User: What is the starting design, and how does it sit on its target?
Target, an Alba-like DNA/RNA-binding protein from a Thermoprotei archaeon: MNAEERCVVYVGGKALARYVLALLYKFNVEGCGGVDVVARGAYVYRAVSAVVAFLQLMGRGYAAVDVRIGTVALRSSSDERRVSKISIRVERMDVVP
Starting nanobody: QVQLVESGGGLVQPGGSLRLSCAASGFTVESYNMAWFRQAPGKEREGVSWLKSGGDSTTYVDSVKDRFTISRHNANNTVYLQMNMLKPEDTAIYYCAANNNFTLSSEERLYDYWGQGTQVTVSS

Co-folded model of the target and the binder:
């Protein structure tokens, strides 16, 4: 797997600010040109919130350029449940005169 | 409804070959990242091979490089794993997996859809 593999933020139960900082880290330290923000179930709302907060913080230099949604089946020992899934593509925009 | 169904597993002698099939329904295999994972008895499931959505970009774990080939056949909506020069270490249940993320990743938790698995046994 290559360097692009690390350009993913998987959103879970941590505080919103941690995911906003993770996005900053991916773009500024890991050198990502784009980042996938991925979440399932109850964390879908947090993923959207993290992306929105990141875009508001960074201004016009970044955009959410695409979104994919779906339903995934999660299996436990005796059960199957279906949860929403989201993947948000955030990219650095080259604003050059 | 998304389904992945693996087939083609079996018992084979060392040095032999098998071709695994993963028939998909509910989505087109061209538009998804597709992968094969395997789990040997008593071990964690590990990635084997990955195929990027929308193209021919492929990746392999080092232990199977040059022996295994992942491919996609869009007309029958099926992904294959051609396994050559099989070794006893290749004995495992093989799983087909998929996600519709933008980035190809080896990380198991990013795969949303999984088949039931097919047993491959390489007997000495």
């Amino acid at each position: 797997m290559n360097a692009e593999e690390r350009c993913v933020v998987y959103v879970g139960g941590k505080a919103l600010a941690r995911y906003v900082l993770a996005l900053l880290y991916k773009f500024n330290v890991e050198g990502c040109g784009g980042v996938d923000v991925v979440a399932r179930g109850a964390y879908v709302y947090r993923a959207v919130s993290a992306v929105v907060a990141f875009l508001q913080l960074m201004g016009r230099g970044y955009a959410a350029v695409d979104v994919r949604i779906g339903t995934v089946a999660l299996r436990s020992s005796s059960d199957e449940r279906r949860v929403s899934k989201i993947s948000i593509r955030v990219e650095r925009m080259d604003v050059v005169p | 409804q998304v389904q992945l169904v693996e087939s083609g597993g079996g018992l084979v002698q060392p040095g032999g070959s098998l071709r695994l099939s993963c028939a998909a329904s509910g989505f087109t295999v061209e538009s998804y990242n597709m992968a094969w994972f395997r789990q040997a008895p008593g071990k964690e499931r590990e990635g084997v091979s990955w195929l990027k959505s929308g193209g021919d970009s492929t990746t392999y774990v080092d232990s199977v490089k040059d022996r295994f080939t992942i491919s996609r056949h869009n007309a029958n909506n099926t992904v294959y794993l051609q396994m050559n020069m099989l070794k006893p270490e290749d004995t495992a249940i093989y799983y087909c997996a998929a996600n519709n993320n933008f980035t190809l990743s080896s990380e198991e938790r990013l795969y949303d859809y999984w088949g039931q698995g097919t047993q491959v046994t390489v007997s000495s």

Model: Every binding verdict here rests on a predicted interface, and the structures too are computed, not measured. Numbering runs sequentially along each chain, with no antibody scheme. The binder's CDR3 loop lies across the target's strands, from V8 and Y10 through D36 and R40 to R68 and K85, and also reaches helical E4 and E5. In CDR2, W50 and T59 rest against the target's M1.

User: The first step is F102R. The binder's F102, in CDR3, nestles among the target's D36, D66, V67, R68, S87 and R89, with a backbone hydrogen bond to D36. Is the variant predicted to lose affinity?

Model: Yes, affinity is lost, and no reliable pose emerges. The ring probably fits against the hydrocarbon stems of R68 and R89, where another positive charge would be unwelcome.

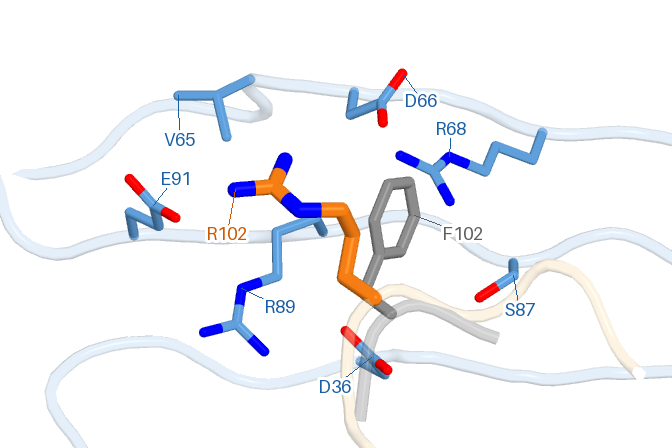
F102R beside target D36, D66, R68 and R89, with the old side chain gray, the new one orange and target residues blue. Here and below, any dashes link polar atoms that lie close in one sampled model; some don't hold up in repeat predictions, and the text doesn't count them.

User: The binder's N101 hydrogen-bonds to the target's K85 and, through its backbone, to R68. Would N101D be expected to lose grip?

Model: Yes, its grip would loosen greatly, leaving the pose uncertain. Aspartate keeps the size but cannot donate a side-chain hydrogen bond, and its charge may repel the target's nearby D36.

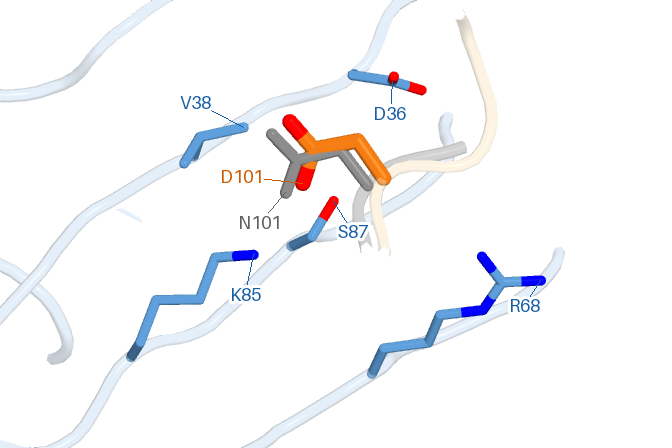
N101D laid onto the baseline pose, near target D36, R68 and K85.

User: F102A trims the ring lying between the target's R68 and R89 to a methyl. Does it bind less or more avidly than the baseline, the best design so far?

Model: Far less avidly, by prediction, with no dependable pose. A methyl presumably leaves most of that surface uncovered.

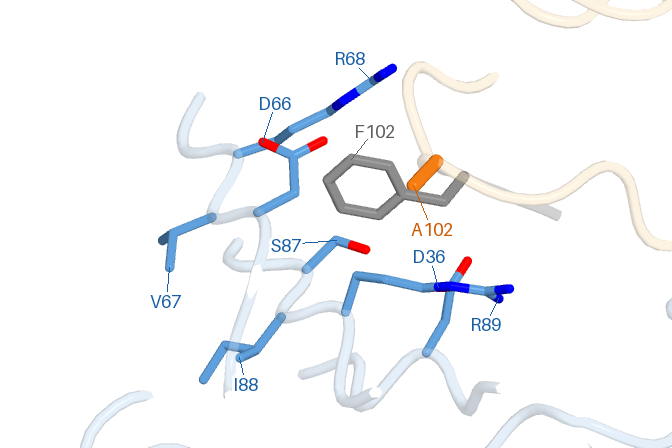
F102A among target D36, D66, R68 and R89.

User: N101Y replaces the amide that bonds to the target's K85. I need a binder at least as good as the baseline. Does it clear that bar?

Model: No, it is predicted to fall far short, and its placement is unclear. A bulky ring probably cannot fit where the small amide does.

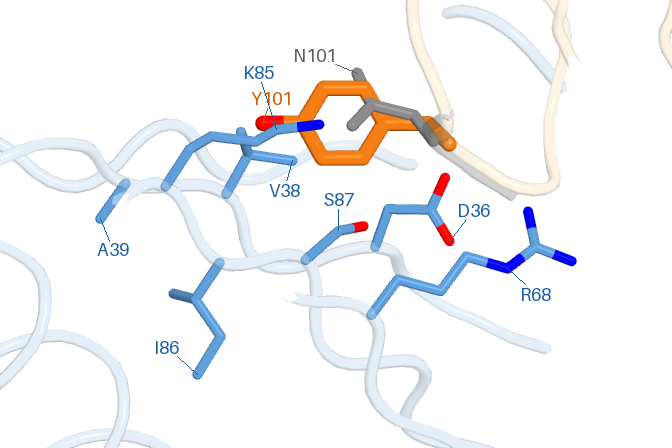
N101Y laid onto the baseline pose, near target V38, K85 and S87.

User: The binder's N100 also bonds to the target's K85, and to R68 through its backbone. Does N100Q weaken or strengthen the association?

Model: It weakens the predicted association, and the pose becomes doubtful. The amide survives but sits one carbon farther out, suggesting that reach matters.

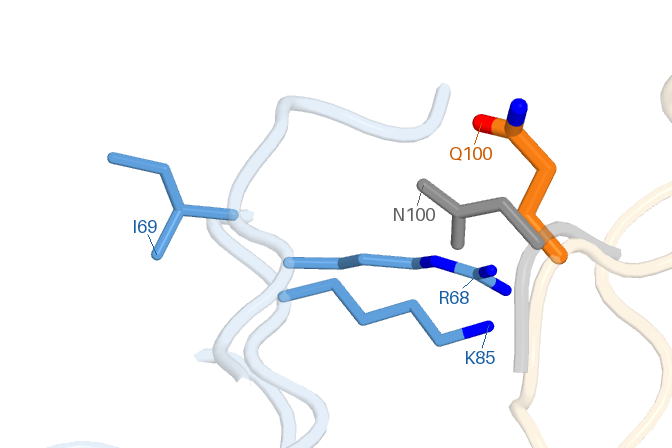
N100Q near target R68, I69 and K85.

User: The binder's R109 leans on the target's Y10 and makes a backbone hydrogen bond to R40. In the model, does R109S tighten or loosen the complex?

Model: It loosens it greatly, with no trustworthy pose. Serine could keep the backbone bond, so the likely loss is arginine's long side chain against the aromatic ring.

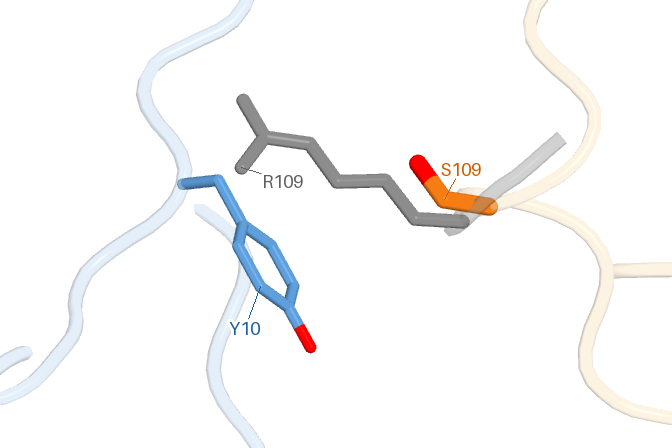
R109S beside target Y10.

User: The binder's T103 touches the target's E4 and V8 and hydrogen-bonds to D36 and R89. Does T103N lose affinity?

Model: No, predicted affinity is about the same, and the baseline keeps threonine. Asparagine retains E4, the R89 bond and the backbone bond to D36. It trades V8 and the side-chain bond to D36 for packing against D36 and a bond to C7's backbone, apparently an even exchange.

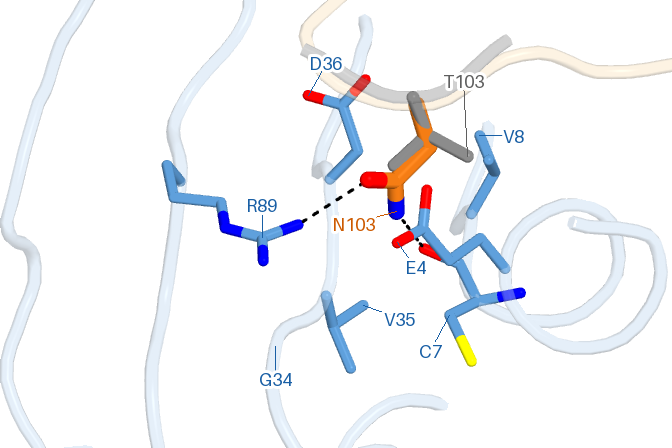
T103N among target E4, C7, D36 and R89.

User: The binder's S105 only grazes the target's E5. If S105T were made, would it lose grip?

Model: No, its predicted grip would tighten, making this the new baseline. Threonine merely brushes the target's M1 and E5, but hydrogen bonds appear elsewhere, from binder V2, N100 and D112 to target R82, I69 and A73 respectively. Binder T103 loses its contact with V8, S106 its contact with M1, and D112 its salt bridge with R40. The branched side chain may settle the loop slightly differently.

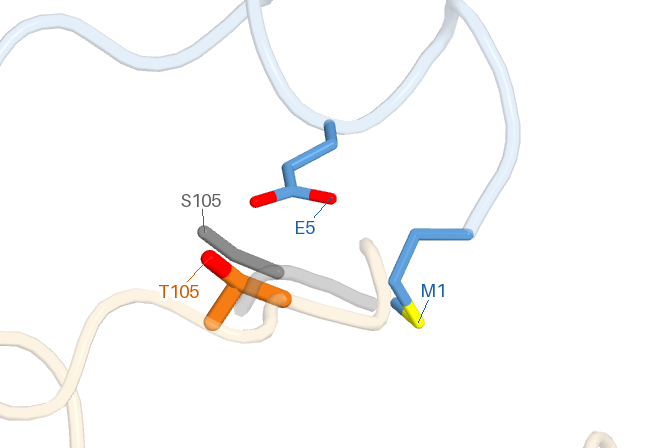
S105T near target M1 and E5.

User: The binder's N99, early in CDR3, has no lasting contact with the target. Does N99D bind less or more avidly?

Model: More avidly in the model, so it joins S105T in the baseline. Aspartate makes no lasting contact either, so contacts don't explain the gain. It might support the loop's shape or complement this arginine-rich face from a distance.

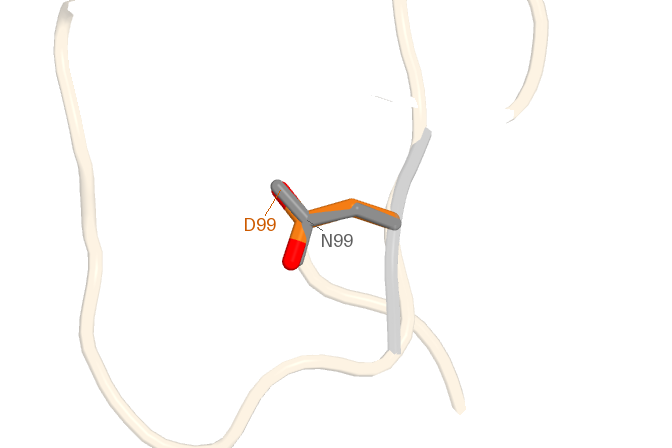
N99D, with no target residue close enough to draw.

User: The binder's N100 now lies against the target's R68 and bonds to R68, K85 and I69's backbone. Does N100A at least match the baseline?

Model: No, the prediction falls far short and gives no firm pose. Alanine has no side-chain hydrogen bonds to offer. Together with glutamine, this suggests that both the amide and its reach matter.

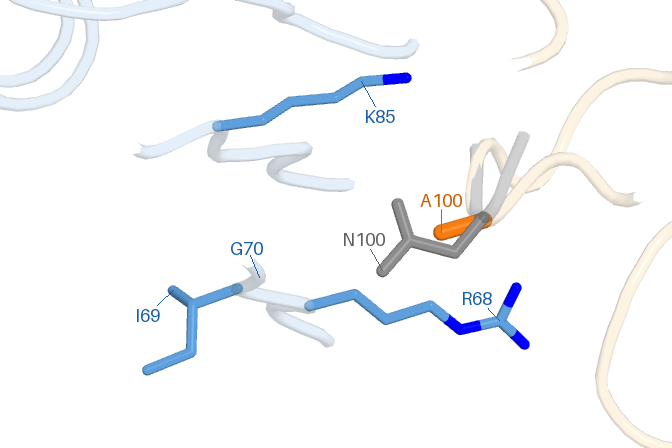
N100A near target R68, I69 and K85.

User: The binder's F102 keeps its earlier neighbors and now also touches the target's I88. Does F102G weaken or strengthen the association?

Model: It sharply weakens the computed association, and no pose is convincing. Glycine removes the ring's packing and probably makes the loop floppier too.

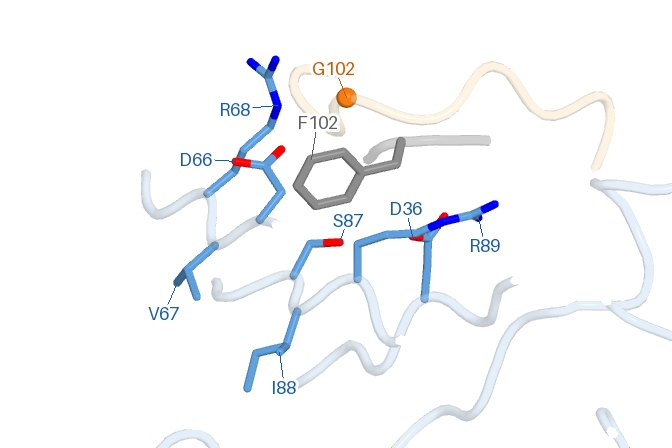
F102G among target D36, R68, I88 and R89.

User: The binder's Y113, at the end of CDR3, hydrogen-bonds to the target's T71 and rests on T71 and A73. Does Y113L tighten or loosen the modelled complex?

Model: It tightens it, and the swap is carried forward. Leucine touches only A73, while binder V2 now meets target T71 and binder T103 meets E5. Tyrosine's hydrogen bonds seem dispensable, and a smaller nonpolar side chain may let the binder's N-terminus nestle closer.

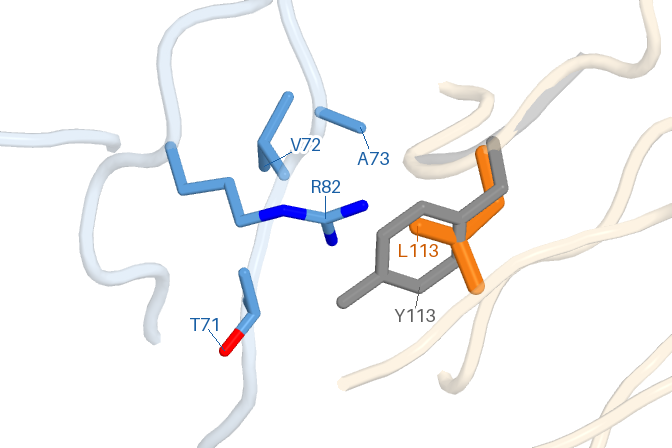
Y113L beside target T71, V72 and A73.

User: The binder's T105 just skims the target's M1 and E5. Does T105D lose affinity?

Model: Yes, predicted affinity drops steeply and the pose is unresolved. A negative charge near the target's E4 and E5 is plausibly repelled, whereas neutral serine and threonine are accommodated.

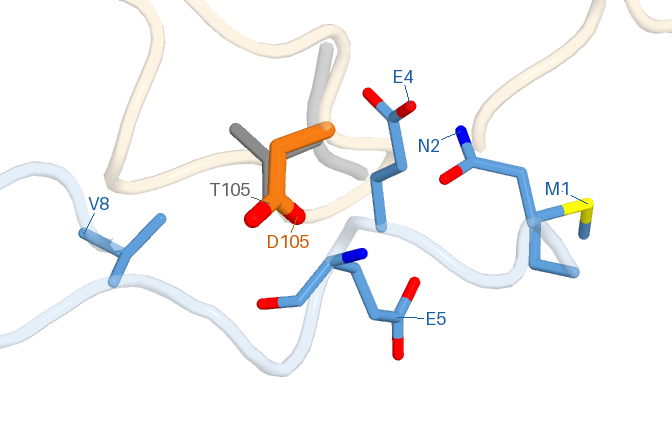
T105D near target M1, E4 and E5.

User: The binder's S106 bonds to the target's E5 through both backbone and side chain. Would S106V lose grip?

Model: Yes, its grip is expected to loosen greatly, with no reliable placement. Valine probably deprives the glutamate of a hydroxyl partner and crowds it with nonpolar bulk.

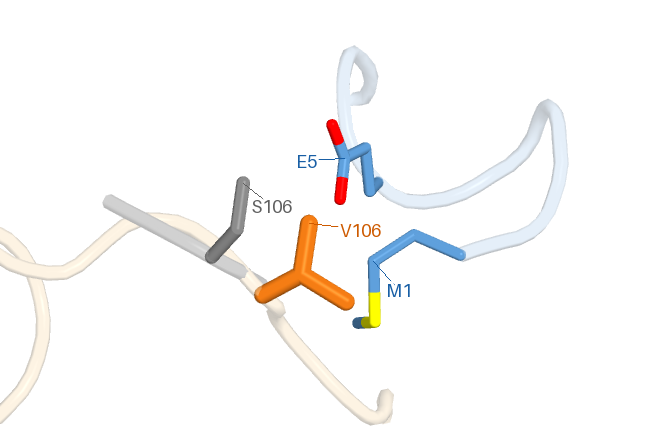
S106V laid onto the baseline pose, near target M1 and E5.

User: The binder's N101 now bonds to the target's S87 as well as K85 and R68. Is N101Q a less or more avid binder?

Model: Far less avid in the prediction, and without a settled pose. Since a longer amide, an acid and a ring all fare badly, the site seems to need asparagine's exact length and neutrality.

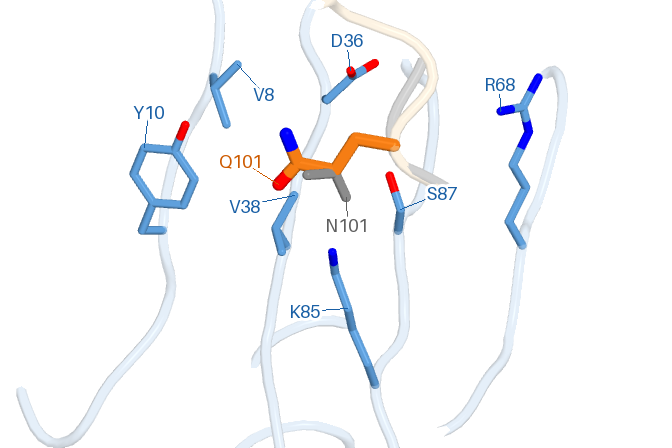
N101Q near target R68, K85 and S87.

User: F102P replaces the ring that spans the target's D36, D66 to R68, and S87 to R89. Does it hold up against the baseline?

Model: No, it is predicted to fall far short. Proline touches only D36, R68 and R89 and, lacking a backbone NH, loses the hydrogen bond to D36. Binder N100 and N101 each lose a contact with R68, and T103 leaves E5, although D112 regains its R40 salt bridge. Proline likely both underfills the site and distorts the loop.

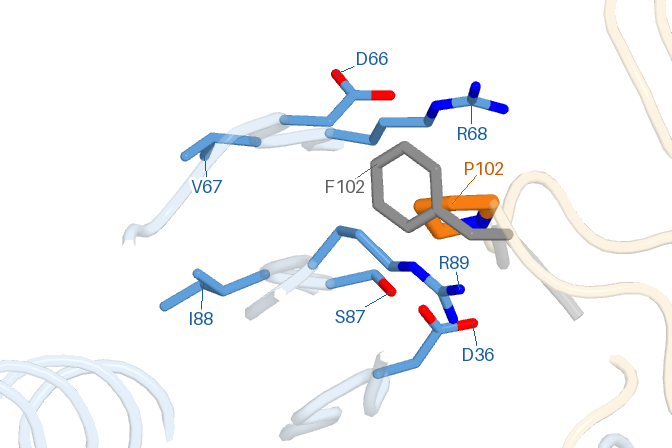
F102P among target D36, R68 and R89.

User: The binder's Y111 engages the target only through a backbone bond to R40. Does Y111W weaken or strengthen the association?

Model: It weakens it greatly in the model. That bond survives, but binder N101 loses target S87 and binder T103 loses E5. The larger ring may disturb the loop's own packing, though the contacts say little about so large a drop.

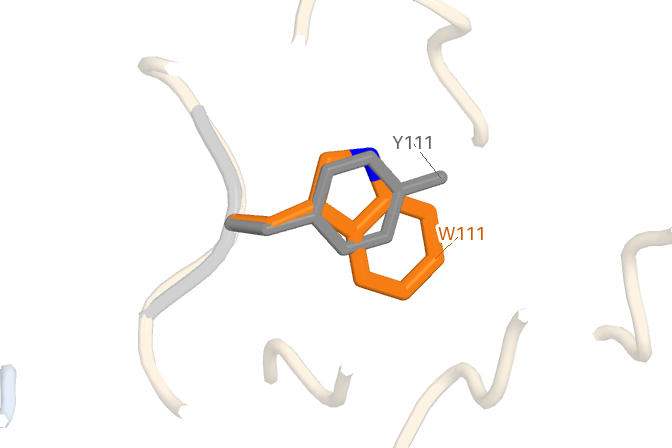
Y111W, with no target residue close enough to draw.

User: On the present baseline, where the binder's N101 bonds to the target's R68, K85 and S87, does N101Y tighten or loosen the modelled complex?

Model: It again loosens it greatly, leaving no credible pose. The accumulated swaps apparently make no room for a ring here.

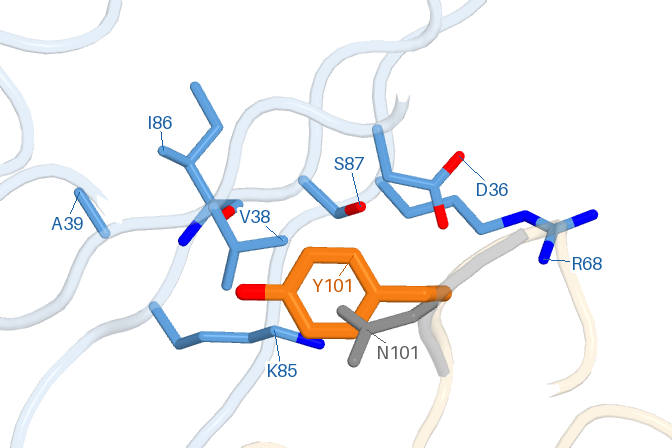
N101Y laid onto the baseline pose, near target R68, K85 and S87.

User: The binder's L104 makes only glancing contact with the target's M1 and E5. Does L104F lose affinity?

Model: Yes, the predicted loss is large and the pose uncertain. Such light contacts don't explain it, though leucine may brace the loop in a way that phenylalanine cannot.

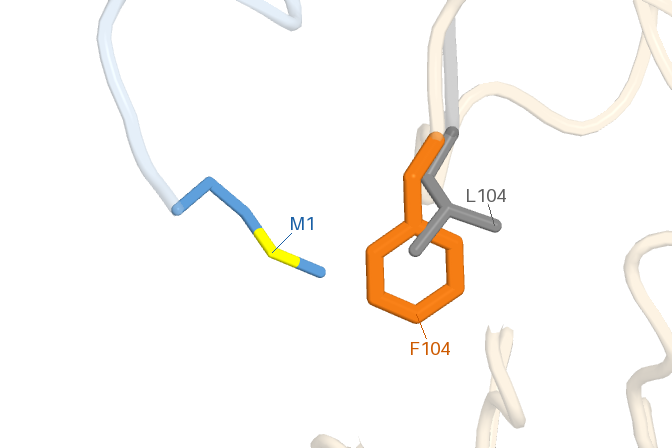
L104F near target M1.

User: Which design comes out best overall?

Model: The one carrying S105T, N99D and Y113L, which has a confidently modelled interface and is predicted to bind far better than the start.
Final sequence: QVQLVESGGGLVQPGGSLRLSCAASGFTVESYNMAWFRQAPGKEREGVSWLKSGGDSTTYVDSVKDRFTISRHNANNTVYLQMNMLKPEDTAIYYCAADNNFTLTSEERLYDLWGQGTQVTVSS

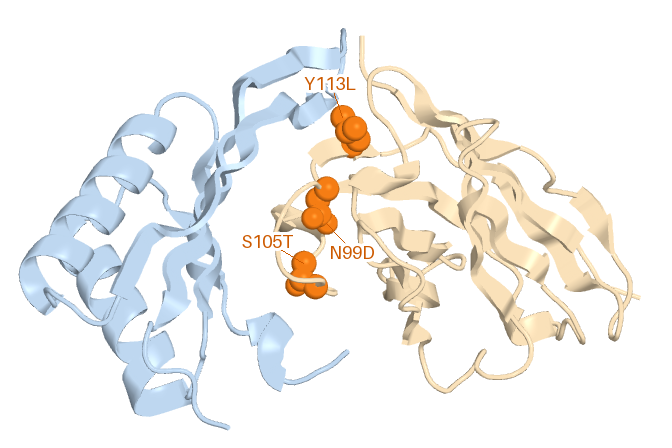
The whole final complex, target pale blue and binder pale orange, with side chains that differ from the start as orange spheres.

User: What does this target want from a binder?

Model: The predictions favor a CDR3 core of N100, N101 and F102: short neutral amides bonding to the target's K85, then an aromatic ring between R68 and R89. They also favor the binder's long R109 against target Y10, the S106 hydroxyl at E5, and a small polar threonine or asparagine at 103. Binder L110 covers target V8, Y10 and V38, and D112 pairs with K85, though neither is tested by a swap.

The predicted gains lie around that core, with aspartate at 99, threonine at 105 and leucine at 113. The models argue against resizing or charging the core residues, putting an acid at 105 or valine at 106, shortening R109, and enlarging L104 or Y111, even though those two side chains hardly meet the target.